The target is an SCP domain-containing protein from Pteriomorphia.

Target sequence: MVRSHNALRQCHGCSDLSQAEDLSKDAQMWADIIAEKGFLQYSELSGRGENIIFLDTNGLDPTGAEVTKMWYGQQKFHDFNNPRWRKDTMNFSQVVWRSTSEIGVGVAKIKGRDKMVVVAQYRPAGNGNMPGEFRKNVPPPHQ

Starting minibinder: MSVSKRLSKAKTKALKEMRKGNKENAERLVKEIIDIIKYGKDPDPDIEEIQIAYQYVILVLVELKDQ

Modelled complex:
Amino acid sequence: MVRSHNALRQCHGCSDLSQAEDLSKDAQMWADIIAEKGFLQYSELSGRGENIIFLDTNGLDPTGAEVTKMWYGQQKFHDFNNPRWRKDTMNFSQVVWRSTSEIGVGVAKIKGRDKMVVVAQYRPAGNGNMPGEFRKNVPPPHQ
Amino acid sequence: MSVSKRLSKAKTKALKEMRKGNKENAERLVKEIIDIIKYGKDPDPDIEEIQIAYQYVILVLVELKDQ
């Protein structure tokens, strides 16, 4: 997952993320909580960005790279000429958020279901919506 | 077969074909998923299954564009 984030971040001229053990522990704890609840809920930890996705576990689990592409694919809805926070692009913008430097990942299976949840936490948090933040932190991809 | 079961089946096949590099088959399965979502006849479809199926559509379309 970290390598696939960094490949996409490099396409946007952004520095690599490093994996942080404390973020991975917190992401894993939250993934376990969501697996018990059975529905999506953000942890709302202060200063943390967060991407969450539910996946099938039907014997053919998506890879970390495939999960990253699912989040990144929201780019199709992003307007680089008028960049701003959008609910339907917030996974993409966190993946490429320029000022974010660290990531942690947790995965849990939903008991009694053929589903799993993937939680990624990021530091510093992306998706800040102060004027100029999106333009600075979500650059268009290099061609 | 229910909309949920049809979606679950189609998205798994789409992932398999995408991984094999079978672009035409993967694209056909994505169109099938979209048709099931639009024209499925369940009066109360499982919203979660539709959202998951749409995520697989996004993945396959991203992979096909890289070709």

All structures and binding effects here were computed, and none has been checked by experiment.

## Step 1: Position 58

Computationally, the binder carrying leucine in place of Ile58 bound far better than the starting design. Both side chains, on helix 3, lay against the target's Gly73, but with leucine, binder Gln55 reached target Met70 and the Phe54 backbone, and binder Val62 met target Tyr72. Moving the branch away from the backbone may have let the helix seat better. This became the reference, the design that subsequent substitutions built on.

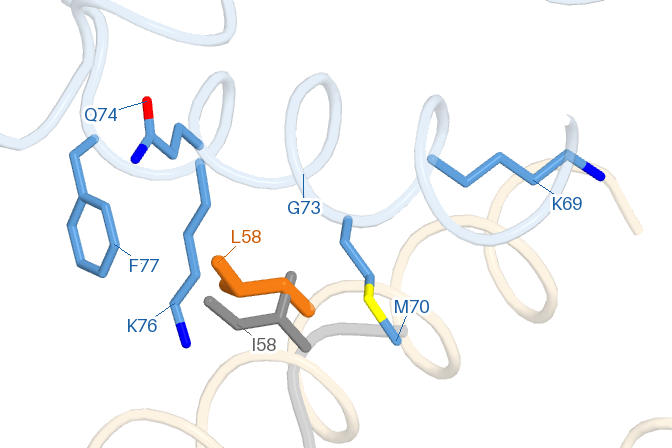
Leucine (orange) in place of Ile58 (gray), with target residues including Gly73 and Phe77 in blue. These views use one predicted model apiece and draw its polar contacts as dashes; the text counts only contacts that most of the models share.

## Step 2: Positions 48, 52 and 66

Helix 3 received glutamine in place of Glu48, methionine in place of Ile52 and tyrosine in place of Asp66, and predicted affinity fell. Met52 added contacts along target Phe54 to Asp56, and Tyr66 hydrogen-bonded to target Tyr72. However, neutral Gln48 gave up salt bridges to target Arg113 and Lys115. That loss may have outweighed the gains, though no substitution was isolated.

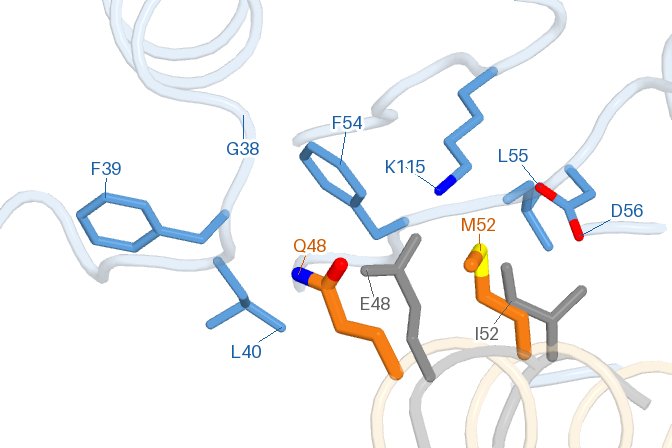
Methionine in place of Ile52 and glutamine in place of Glu48, near target Phe54 and Lys115.

## Step 3: Position 58

Relative to the reference, alanine in place of Leu58 greatly weakened the modeled association. Alanine still touched target Gly73, but binder Tyr54 lost target Phe77, and binder Gln55 lost its hydrogen bond. A methyl group was probably too small to fill the space over a glycine.

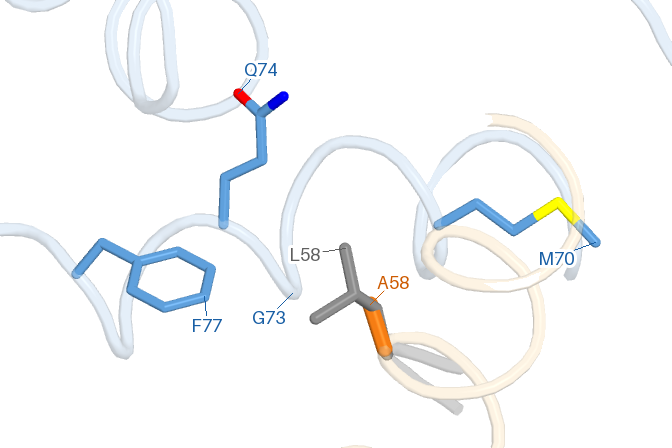
Alanine in place of Leu58, opposite target Gly73 and Phe77.

## Step 4: Position 11

The binder with arginine in place of Lys11, on helix 1, was predicted to bind better than the reference. Lysine had formed a salt bridge with target Asp56, whereas arginine hydrogen-bonded to that residue's backbone. Binder Ser8, Ile52 and Leu58 gained contacts with target Asn58, Leu55 and Gln74, respectively, apparently more than offsetting the loss of binder Gln55's hydrogen bond. Arg11 was carried forward.

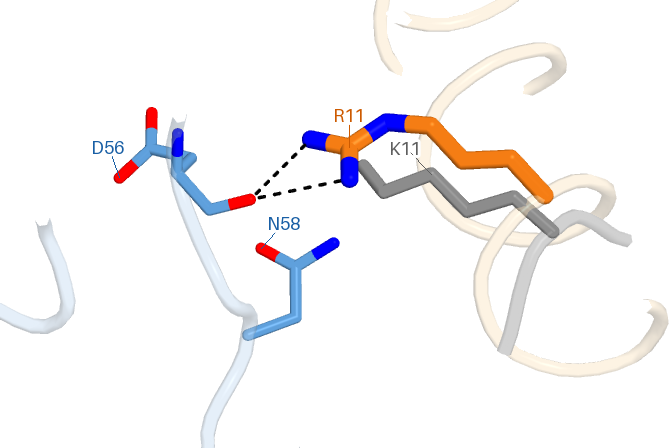
Arginine in place of Lys11, beside target Asp56 and Asn58.

## Step 5: Position 15

Helix 1 was modified with glutamate in place of Leu15, and computed affinity dropped sharply. Leucine had rested against Leu60 in a target loop. The variant could not be placed reliably, so its contacts were unknown, but a charge would be a poor partner for that greasy side chain.

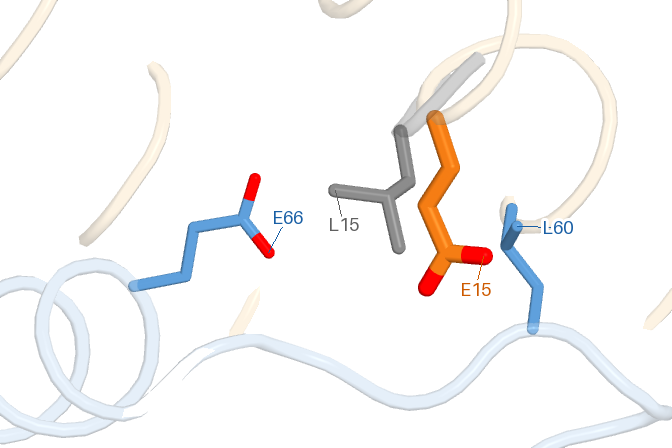
Glutamate in place of Leu15, overlaid on the earlier pose near target Leu60 and Glu66.

## Step 6: Positions 13, 39 and 55

Compared with the reference, glutamate in place of Lys13, asparagine in place of Tyr39 and methionine in place of Gln55 together strengthened the predicted association. Positions 13 and 39, on helices 1 and 2, had no lasting target contact before or after. On helix 3, Met55 kept glutamine's contacts with target Ile53 and Met70 and added Trp71. A flexible nonpolar chain plausibly suited that hydrophobic patch, although its contribution was not isolated. All three entered the reference.

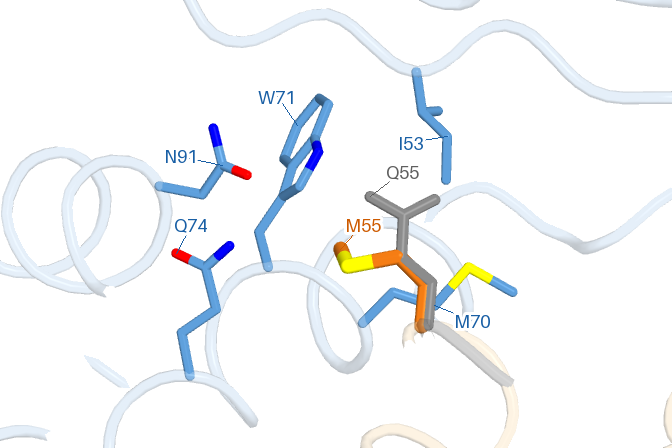
Methionine in place of Gln55, among target Ile53, Met70 and Trp71.

## Step 7: Positions 12, 19 and 66

In the models, the binder carrying isoleucine in place of Thr12, glycine in place of Arg19 and asparagine in place of Asp66 bound far worse than the reference. No dependable arrangement emerged. Previously, Thr12 had hydrogen-bonded to target Asn58, while Arg19 and Asp66 had formed salt bridges with target Glu66 and Lys69, respectively. Losing any of these could have mattered, and glycine may also have loosened helix 1.

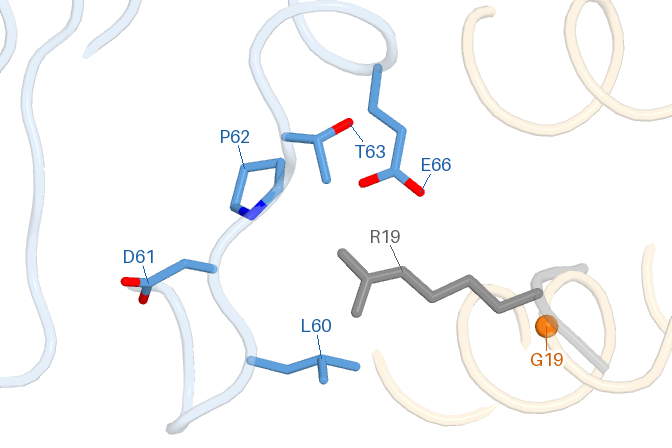
Glycine in place of Arg19, overlaid on the earlier pose near target Leu60, Asp61 and Glu66.

## Step 8: Position 19

The binder took glutamine in place of Arg19, and its expected affinity fell steeply. Arginine had done three jobs on the target: leaning on Leu60, hydrogen-bonding to the Asp61 backbone and pairing with Glu66. Shorter, uncharged glutamine presumably could not cover them all, and the variant's placement was uncertain.

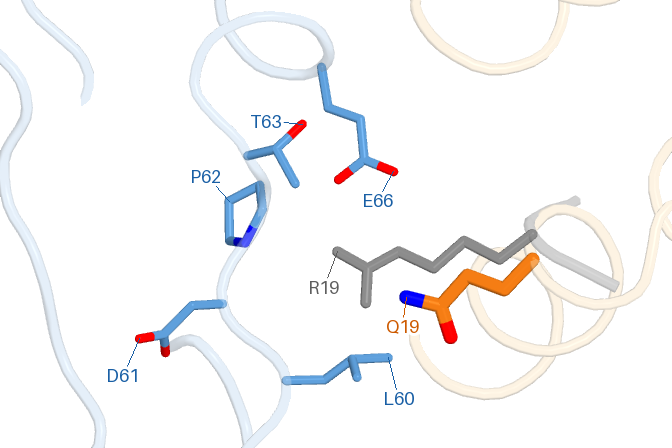
Glutamine in place of Arg19, superimposed on the earlier pose beside target Asp61 and Glu66.

## Step 9: Position 24

Relative to the reference, aspartate in place of Glu24 left the computed association about the same. Neither side chain on helix 2 engaged the target consistently, and the charge was conserved. The reference kept Glu24.

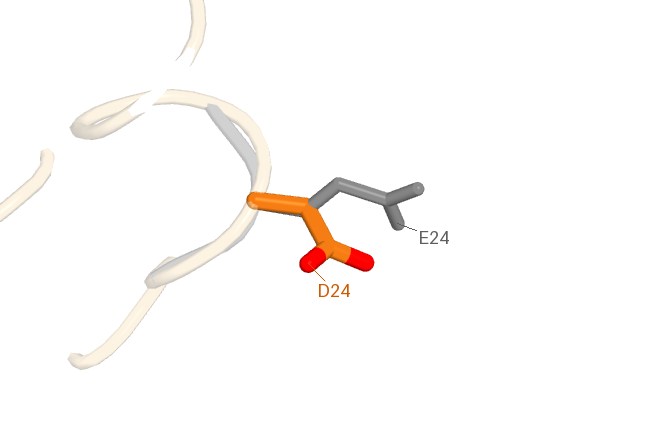
Aspartate in place of Glu24, with no target residue near enough to show.

## Step 10: Position 58

Computationally, the binder with isoleucine in place of Leu58 bound much less favorably than the reference. This reversal of step 1 kept target Gly73 but lost Gln74, and binder Met55 came away from target Trp71. Since the two residues are isomers, shape rather than size seemed to decide this position.

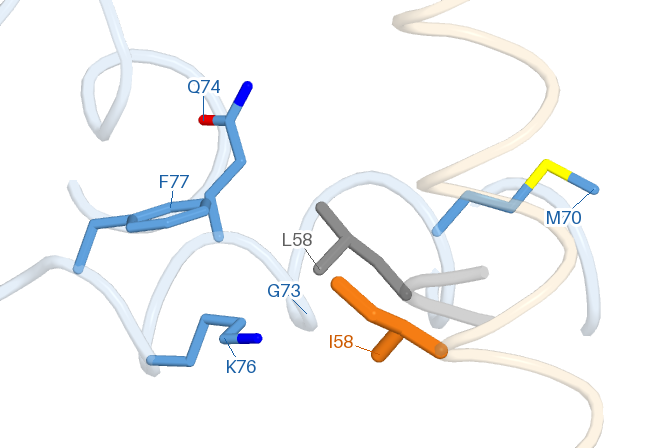
Isoleucine in place of Leu58, facing target Gly73 and Gln74.

## Step 11: Positions 54, 55 and 59

Helix 3 received leucine in place of Tyr54, valine in place of Met55 and asparagine in place of Leu59, and predicted affinity fell sharply. Position 54 lost target Phe77, and position 55 lost target Ile53 and Trp71. Asn59 exchanged leucine's packing against target Glu66, Lys69 and Met70 for a hydrogen bond to the Lys69 backbone. The binder shifted, and new helix 1 contacts apparently could not replace so much nonpolar surface.

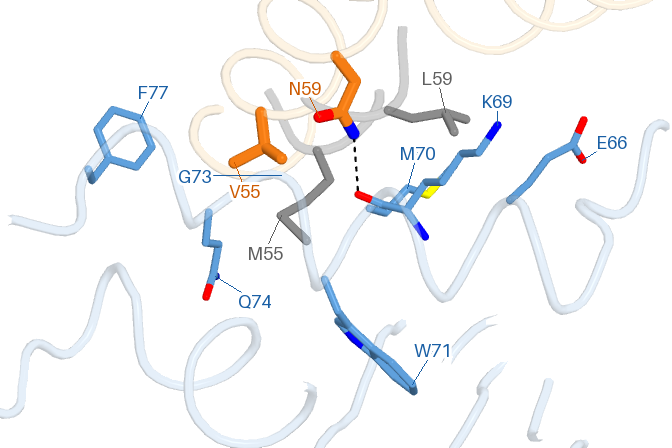
Valine in place of Met55 and asparagine in place of Leu59, near target Lys69, Met70 and Trp71.

## Step 12: Positions 15, 55 and 63

Against the reference, isoleucine in place of Leu15, proline in place of Met55 and aspartate in place of Glu63 greatly weakened the modeled association. Ile15 kept target Leu60 and added Pro62, while Pro55 traded target Trp71 for Leu55. Asp63 held the salt bridge to target Lys69 but no longer lay against it. Proline within helix 3 was a natural suspect, since it disrupts backbone hydrogen bonding, but the effects were not separated.

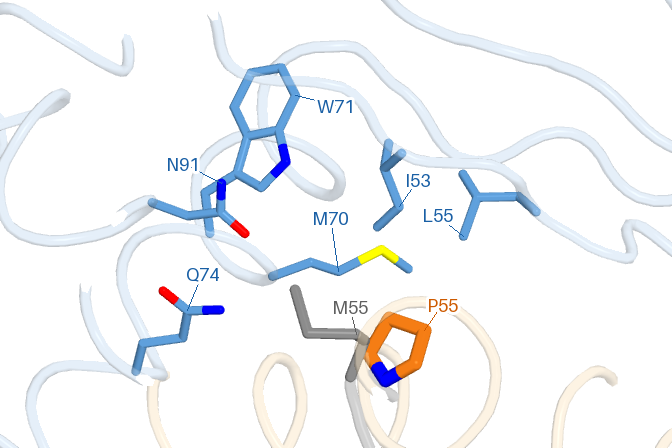
Proline in place of Met55, near target Ile53, Leu55 and Met70.

## Step 13: Position 19

The binder carrying valine in place of Arg19 was predicted to bind far worse than the reference. Its position on the target was unresolved. Valine offered nonpolar surface without arginine's reach or charge, which again suggested that the links to target Asp61 and Glu66 mattered.

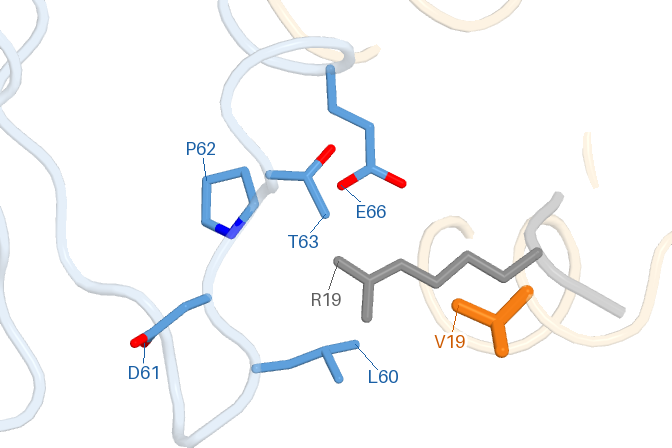
Valine in place of Arg19, overlaid on the earlier pose by target Leu60, Asp61 and Glu66.

## Step 14: Position 56

Helix 3 was given leucine in place of Tyr56, and computed affinity dropped steeply. Both residues touched target Met70, but despite some new helix 1 contacts, binder Met18, Met55 and Leu58 lost target Glu66, Ile53 and Gln74, respectively. The larger ring may have helped set the binder's angle.

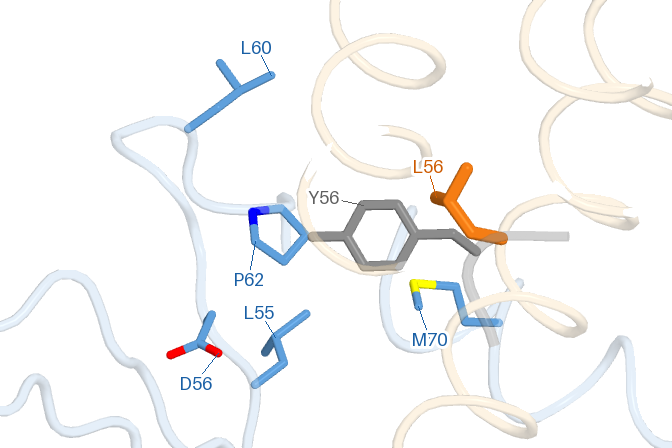
Leucine in place of Tyr56, near target Leu55, Pro62 and Met70.

## Step 15: Position 59

Relative to the reference, tyrosine in place of Leu59 weakened the predicted association. The ring met the same target residues, Glu66, Lys69 and Met70. On helix 1, Thr12 and Leu15 gained contacts while Met18 lost target Glu66, so the extra bulk may have nudged the binder, though the contacts gave no clear cause.

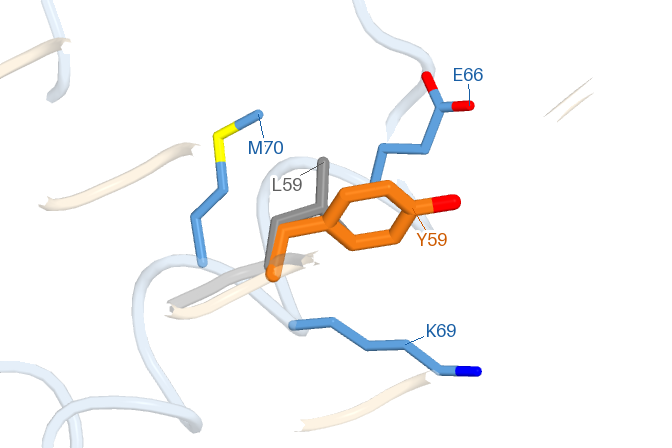
Tyrosine in place of Leu59, against target Glu66, Lys69 and Met70.

## Step 16: Position 15

In the models, the binder with alanine in place of Leu15 bound much worse than the reference, with no trustworthy placement. Alanine favors helices and adds no charge, so the likely cost was losing leucine's hydrophobic contact with target Leu60, consistent with step 5.

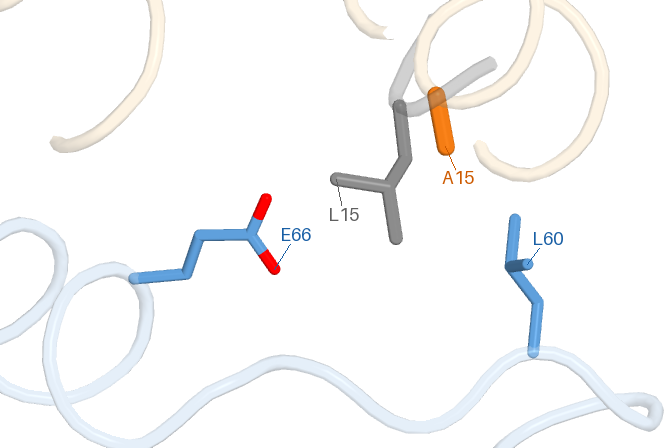
Alanine in place of Leu15, superimposed on the earlier pose near target Leu60 and Glu66.

## Step 17: Position 59

The binder received isoleucine in place of Leu59, and expected affinity fell sharply. Isoleucine kept target Glu66 and Met70 but lost Lys69, and binder Met55 lost target Trp71. Branching next to the backbone seemed to fit poorly here, as at position 58.

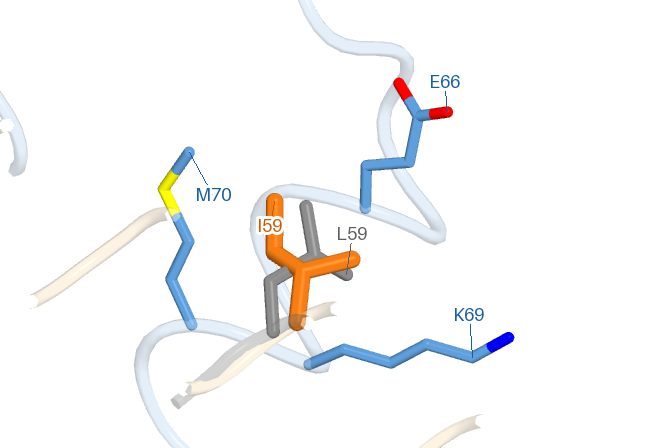
Isoleucine in place of Leu59, beside target Glu66, Lys69 and Met70.

## What the predictions favored

The best design came from step 6 and was predicted to bind far better than the start. Its new residues were Arg11, Glu13, Asn39, Met55 and Leu58.

Final sequence: MSVSKRLSKARTEALKEMRKGNKENAERLVKEIIDIIKNGKDPDPDIEEIQIAYMYVLLVLVELKDQ

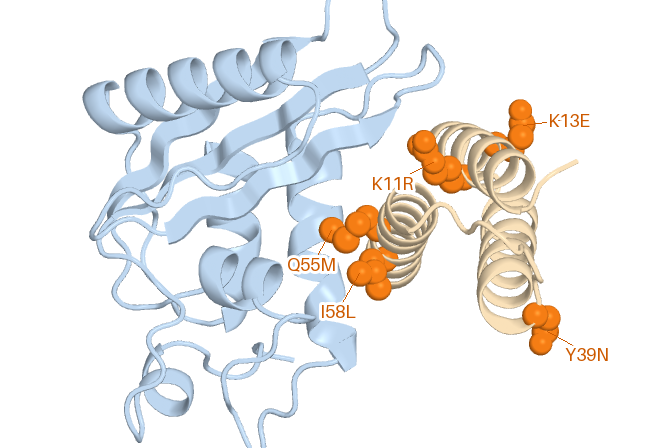
The final complex, with the target pale blue, the binder pale orange and substituted side chains as orange spheres.

On binder helix 3, the predictions favored closely fitted hydrophobic residues: leucine at 58 over target Gly73 and Gln74, leucine at 59 across target Glu66, Lys69 and Met70, and tyrosine at 56 against target Met70. Methionine at 55 looked suited to target Ile53 and Trp71, though that position only ever changed alongside others.

On helix 1, they favored leucine at 15 against target Leu60, arginine at 19 linking target Asp61 and Glu66, and arginine at 11 on the target's Asp56 backbone. Binder Glu63 and Asp66 complemented target Lys69, but neither was tested alone.

The predictions argued against isoleucine at binder positions 58 or 59, alanine at 15 or 58, glutamate at 15, leucine at 56, tyrosine at 59, and shorter, neutral residues at 19.